Researcher: The target is the FAD-binding domain of UDP-N-acetylenolpyruvoylglucosamine reductase from Legionella pneumophila. The site spans several strands, their neighbouring loops and part of a helix. The binder is a 123-residue nanobody, numbered sequentially rather than by an antibody scheme.

Target sequence: VGGPAARLYKPANIDDLALFLSRLPFDEPLLWLGLGSNSLIRDGGFSGTVILTQGCLKEMTLLSDNCIRVEAGVSCASMARFSARNNLSGGEFWAGIPGTMGGALRMNAGCHGGETWQSVIEVQTINRRGEIRTRKPEEFEVAYRHVAGLGDEWFISAKLQLSPG

Starting binder: QVQLQESGGGLVQAGGSLRLSCAASGQTSSIDAMGWFRQAPGKEREFVALIILRDGSAYYADSVQGRFTISRDNAETTVYLQMNSLKPEDTAVYYCAALEPVPSVDDKPKSYWGQGTQVTVSS

Modeller: Every structure and every effect on binding discussed here is a computational prediction, not a measurement. Each mutant is made from, and compared with, the best binder so far, the working design.

Researcher: Does D32→Y/S104→R/S111→G improve recognition of the target?

Modeller: No, predicted recognition is about the same, so the edits are not kept. In CDR1, Y32 trades a salt bridge with target K10 for a hydrogen bond and extends its packing from target L8 to K10 and L52. Binder R104 only grazes the target, and G111 hydrogen-bonds to target A6 through its backbone. Gains and losses may cancel.

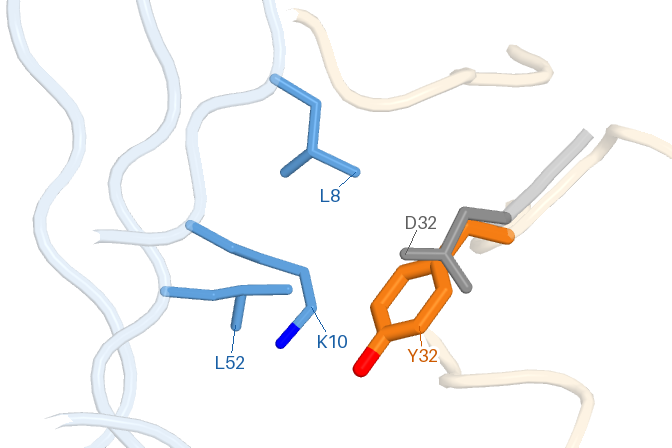
D32→Y beside target L8, K10 and L52, with the old side chain gray, the new one orange and target residues blue. Each close-up shows one of several predicted models, with close polar atoms joined by dashes; the text counts only contacts that most of the models share.

Researcher: With I52→G/Y59→F/P101→D, would the complex be more or less stable?

Modeller: About equally stable, as modelled, and the starting binder stays. In CDR2, G52 gives up contact with target L52, while F59 keeps target L33 and L52 and adds G34 and Q54. In CDR3, D101 leaves target L8 but hydrogen-bonds to the backbone of target K10.

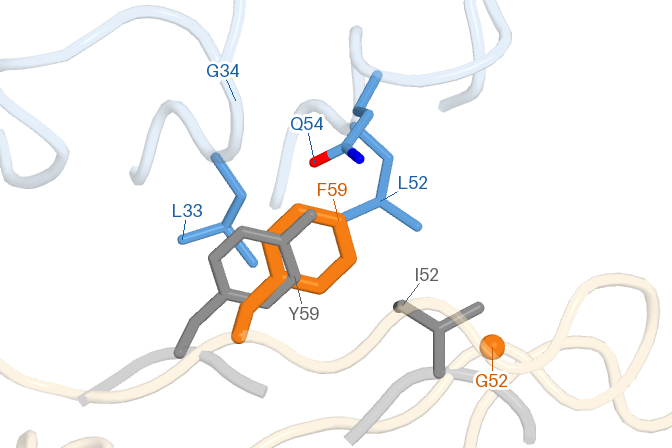
Y59→F and I52→G beside target L33, G34, L52 and Q54.

Researcher: How would I52→S/P101→F change engagement with the target?

Modeller: Predicted engagement is essentially unchanged, so neither edit carries forward. Binder S52 loses target L52, but the ring of F101 reaches that leucine and target Y9, perhaps compensating. The salt bridge from binder D32 to target K10 disappears.

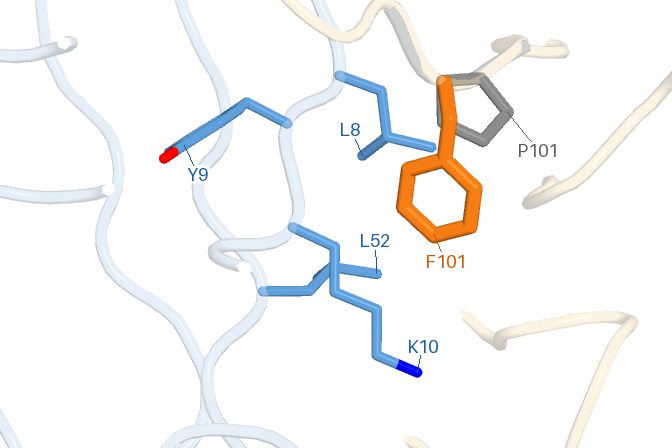
P101→F among target L8, Y9, K10 and L52.

Researcher: Does Y59→L/P101→I give better recognition?

Modeller: No, computed recognition is similar, and the working design stands. Binder L59 holds target L33 but not L52, and I101 lies against target L8 and K10 as proline did. Binder D32 again loses its salt bridge, which suggests that this pairing is dispensable here.

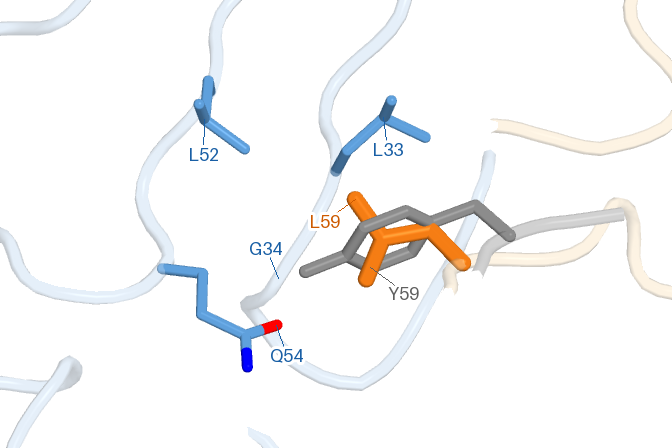
Y59→L near target L33, G34, L52 and Q54.

Researcher: Would Y59→T/D106→E make the complex more or less stable?

Modeller: Less stable, by prediction, so both are dropped. Binder T59 keeps target L33 and exchanges target L52 for I41, while E106 in CDR3 preserves the salt bridge to target R23. Threonine may cover this hydrophobic patch poorly, or the longer acid may fit less well; the two effects are not separated.

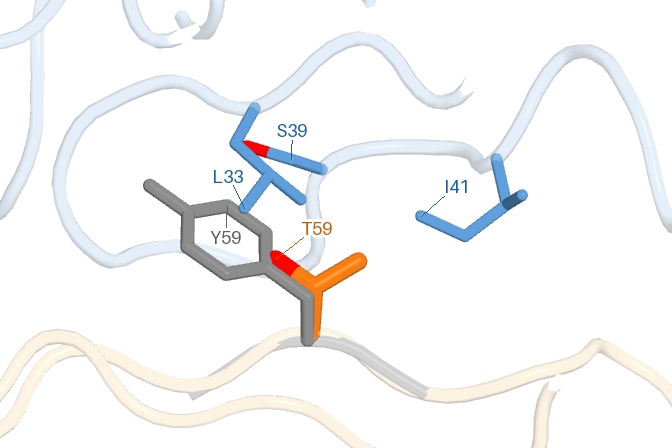
Y59→T near target L33, S39 and I41, with the old binder overlaid on the new pose.

Researcher: What does V105→G/D106→E do to engagement?

Modeller: It weakens predicted engagement and is set aside. The mutant has no reliable placement, so only the old contacts offer clues. Binder V105 rests against target F20, R23 and L24, at the helix. Glycine would remove that packing and could loosen CDR3, although E106 may contribute too.

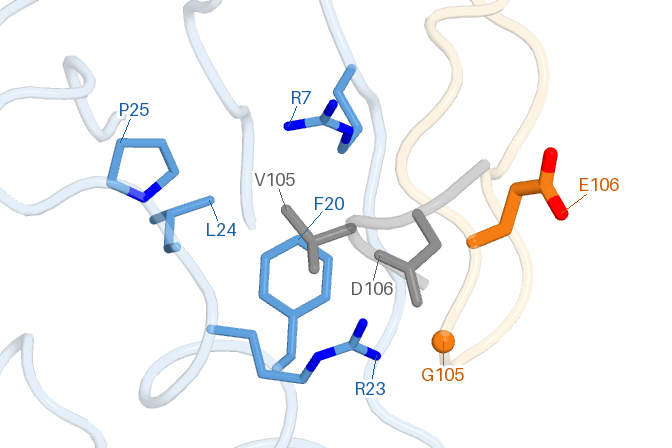
V105→G/D106→E overlaid on the earlier pose, near target R7, F20, R23 and L24.

Researcher: Is the target better recognised with E100→F/S111→I?

Modeller: No, predicted recognition is far worse, and neither edit stays. The new arrangement is uncertain. In the working design's CDR3, E100 only brushes target L8, whereas S111 hydrogen-bonds to the backbone of target A6. Isoleucine lacks serine's hydroxyl and branches close to the main chain, so it may fit badly, but F100 could also be responsible.

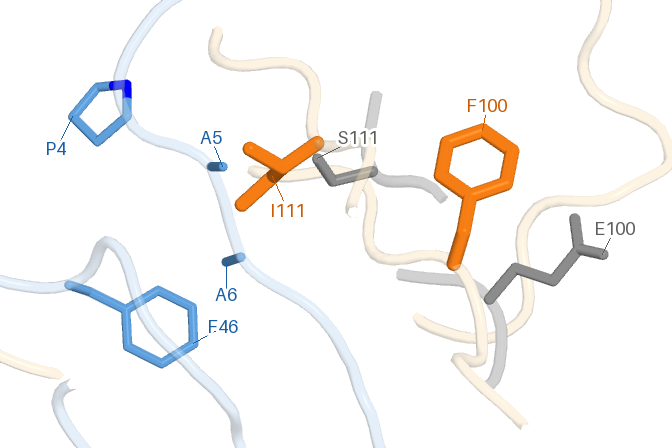
S111→I and E100→F with target P4, A5, A6 and F46.

Researcher: If P101→Y/V105→P went in, would stability rise or fall?

Modeller: It is predicted to rise, and this becomes the working design. Binder Y101 adds target L52 to its contacts with L8 and K10. Binder P105 retains valine's packing against target F20, R23 and L24 and its backbone hydrogen bond to target R7, possibly while stiffening the loop. Elsewhere, binder E44, F47 and Y59 gain packing and D32 loses its salt bridge. Neither edit can take the credit alone.

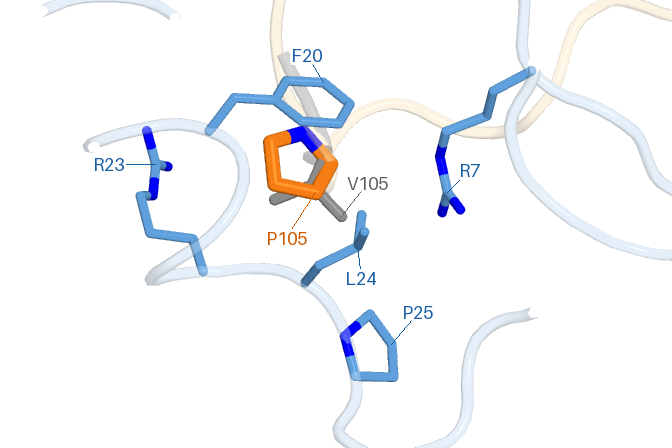
V105→P beside target R7, F20, R23 and L24.

Researcher: Does Y101→M/P103→Y improve recognition?

Modeller: No, modelled recognition worsens, so the working design stays. Binder M101 exchanges target L52 for Y9, and Y103, like the proline before it, only skims target Y9 and F20. Neighbouring binder S104 loses a hydrogen bond to target R23, hinting that P103 helps shape the loop.

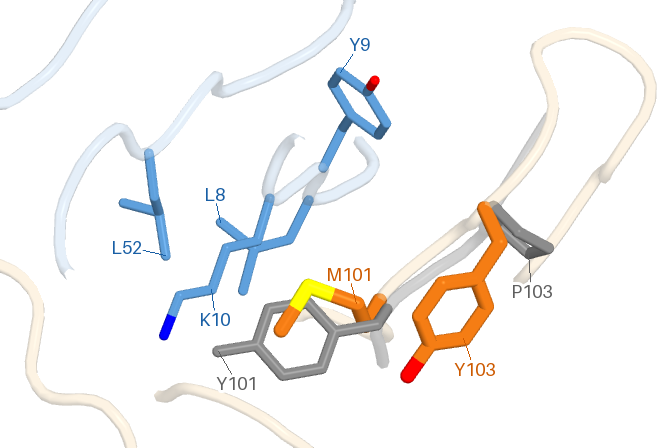
Y101→M/P103→Y with target L8, Y9, K10 and L52.

Researcher: Is the complex more or less stable with L50→F/Y59→L/P105→V?

Modeller: Less stable in the prediction, and the edits are discarded. In CDR2, F50 adds target V50 alongside L33, but L59 loses target L52 and tyrosine's hydrogen bond to target Q54. Binder V105 makes the same contacts as proline. Leucine at 59 was tolerated in an earlier combination, so it cannot simply be blamed; lost loop rigidity or the bulkier F50 might matter.

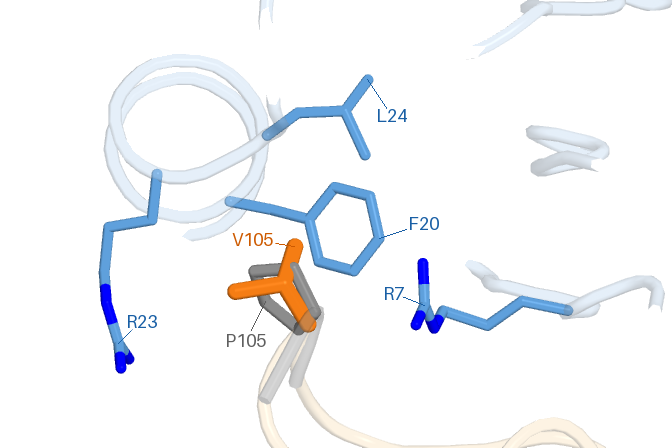
P105→V beside target R7, F20, R23 and L24.

Researcher: How would R54→Y/S111→Y affect engagement?

Modeller: It greatly weakens predicted engagement and is not adopted. Binder R54, in CDR2, has no consistent target contact, while S111 sits against target A6. Two large rings might be hard to accommodate in this design, but without a dependable structure for the mutant, the contacts cannot settle it.

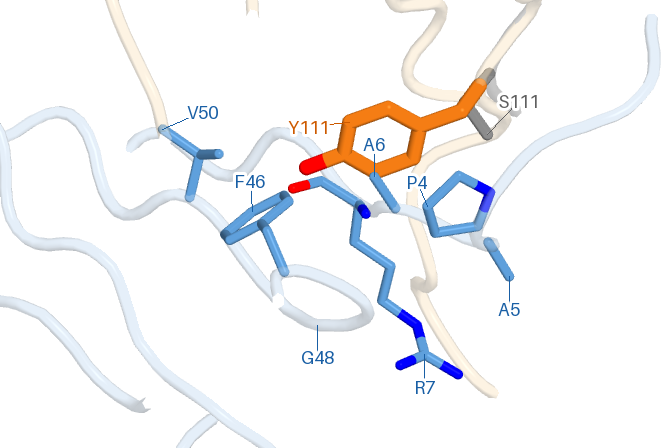
S111→Y overlaid on the earlier pose, near target P4, A5, A6, R7 and F46.

Researcher: Does I52→L/Y59→E confer better recognition?

Modeller: No, recognition is expected to worsen, so both are left out. The binder's new leucine still touches target L52. Binder E59 keeps target L33 and hydrogen-bonds to the backbone of target G34, but loses target L52 and Q54. A carboxylate probably suits this leucine-lined patch less than a ring does. Framework E44 also loses its contacts with target G45.

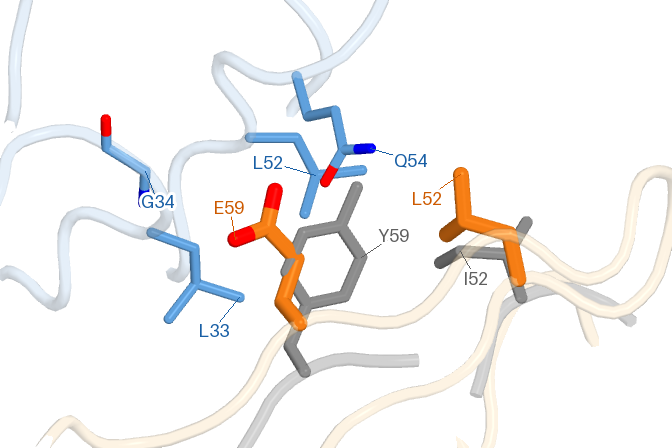
Y59→E and I52→L beside target L33, G34, L52 and Q54.

Researcher: Would S104→G/S111→D leave the complex more or less stable?

Modeller: Far less stable, as computed, and it is not kept. No trustworthy pose emerges. Glycine removes the hydroxyl of binder S104, a residue that hydrogen-bonds to target R23. Aspartate at 111 would put a charge by the backbone of target A6, where its side chain could not donate a hydrogen bond. Either could be costly.

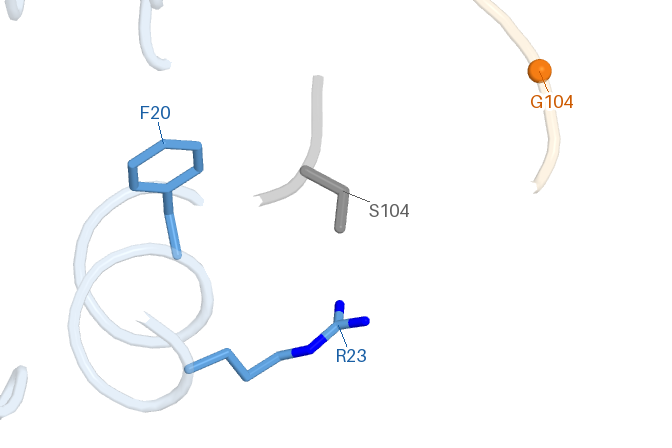
S104→G overlaid on the earlier pose, near target F20 and R23.

Researcher: How does engagement respond to Y101→W/P103→L?

Modeller: It weakens in the prediction, so the working design is unchanged. Binder W101 keeps tyrosine's partners and adds target Y9, while L103 remains at the fringe. The contacts do not explain the decline. Both mutants replacing binder P103 fare worse, consistent with a structural role, but both also alter position 101.

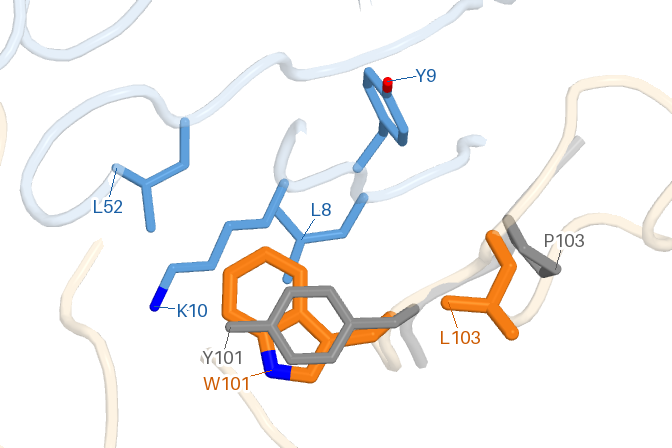
Y101→W/P103→L with target L8, Y9, K10 and L52.

Researcher: Does S104→G/D107→I/S111→A help recognition?

Modeller: No, predicted recognition worsens, and none is retained. Binder G104 loses the hydrogen bond to target R23, and A111 touches target A6 without bonding to it. Binder I107 preserves a backbone bond to target R7. Binder K110 gains a backbone bond to target A6, but Y59 loses its bond to target Q54. The lost polar contacts plausibly outweigh the gain.

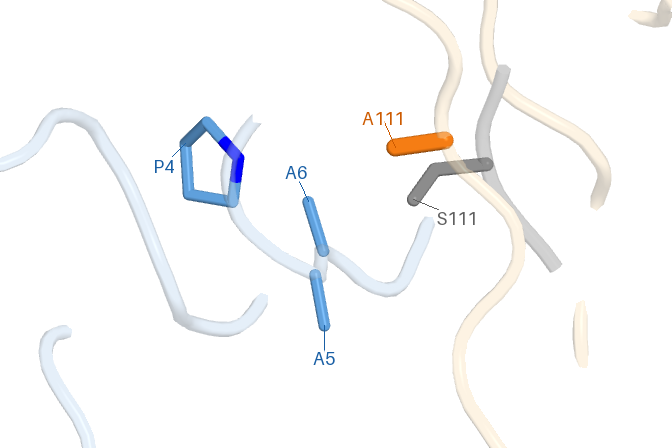
S111→A beside target P4, A5 and A6.

Researcher: With R54→Y/Y101→P/S111→Y, would the complex be more or less stable?

Modeller: Far more stable, by prediction, and this becomes the working design. The binder shifts on the target. Its Y54 now lies against target Q54 and G55 and hydrogen-bonds to target K58, where arginine made no lasting contact. Binder P101 covers target L8, Y9 and K10, releasing L52, and Y111 keeps both the packing and the hydrogen bond at target A6. Binder D32 regains its salt bridge with target K10. In the framework, F47 gains target I41 and F46, while E44 leaves target G44 and G45.

The same two tyrosine edits fared far worse with binder Y101 present, so restoring proline makes the difference in this combination. The compact residue may permit a pose that accommodates both rings, though their individual contributions are unknown.

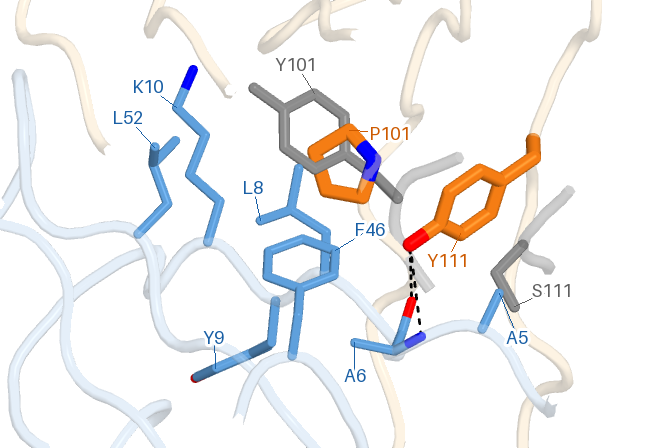
Y101→P and S111→Y with target A5, A6, L8, Y9, K10, F46 and L52.

Researcher: How would A58→S/Y59→D/P109→Y change engagement?

Modeller: Predicted engagement weakens sharply, so the edits are dropped. The mutant cannot be placed with confidence. In the working design, Y59 nestles among target L33, N38, S39 and I41 and hydrogen-bonds to target G34 and Q54, a span that aspartate is unlikely to cover. Binder A58 is peripheral, but P109 lies along target A5, A6 and R7, so replacing it could also hurt.

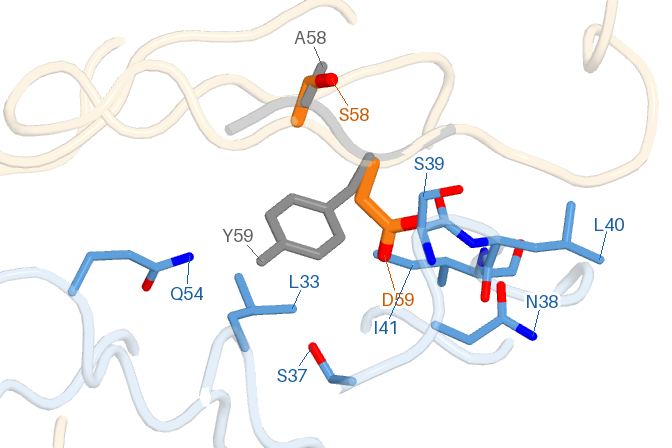
Y59→D and A58→S overlaid on the earlier pose, near target L33, N38, S39, I41 and Q54.

Researcher: Does D32→F/P105→G/Y111→S improve recognition?

Modeller: No, computed recognition is much worse, and the working design stands. The new geometry is unresolved. Phenylalanine cannot form binder D32's salt bridge to target K10, glycine removes the side chain that meets target F20, R23 and L24, and serine takes away the ring by target A6. Both mutants with glycine at 105 fare poorly, though neither isolates it.

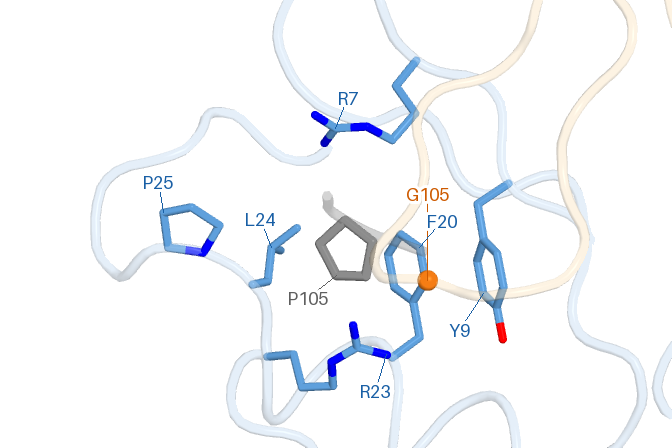
P105→G overlaid on the earlier pose, near target R7, F20, R23 and L24.

Researcher: Which design is best overall?

Modeller: The one carrying R54→Y/V105→P/S111→Y, with position 101 back at its original proline. It is predicted to bind far better than the starting binder, and its interface is modelled with confidence.

Final binder: QVQLQESGGGLVQAGGSLRLSCAASGQTSSIDAMGWFRQAPGKEREFVALIILYDGSAYYADSVQGRFTISRDNAETTVYLQMNSLKPEDTAVYYCAALEPVPSPDDKPKYYWGQGTQVTVSS

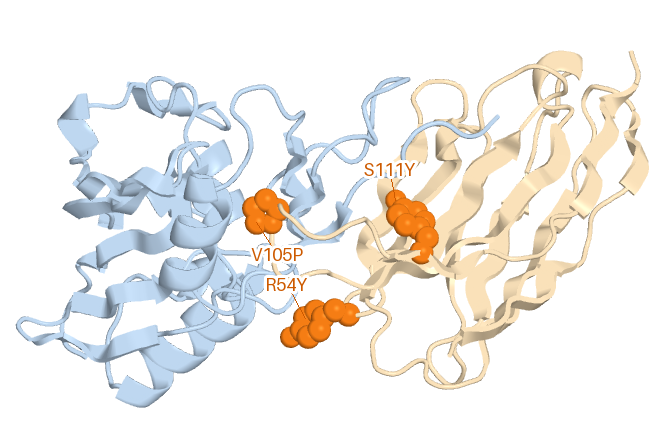
The whole final complex, with the target pale blue, the binder pale orange and side chains that differ from the start as orange spheres.

Researcher: What does this target want from a binder?

Modeller: The predictions favor a CDR3 that follows the target from A5 to K10, with backbone hydrogen bonds from binder V102, P105 and D107 and packing from P101 and P109. At the helix, they favor a compact nonpolar residue at binder 105, flanked by S104 and D106 as polar partners for target R23. Binder D32 can pair with target K10, although some designs manage without that bridge.

On the CDR2 side, they favor tyrosine at binder 59, whose ring and hydroxyl suit the mixed surface around target L33, I41 and Q54. Binder F37, F47, L50 and L99 supply hydrophobic cover for target F46. Tyrosines at binder 54 and 111 are favored together when 101 is proline, and disfavored when it is tyrosine.

The predictions argue against threonine or an acid at binder 59, glycine at 104 or 105, isoleucine or aspartate at 111, and replacing P103 or P109. Each of those warnings comes from mutants with several edits, so it applies most firmly to the combination tried.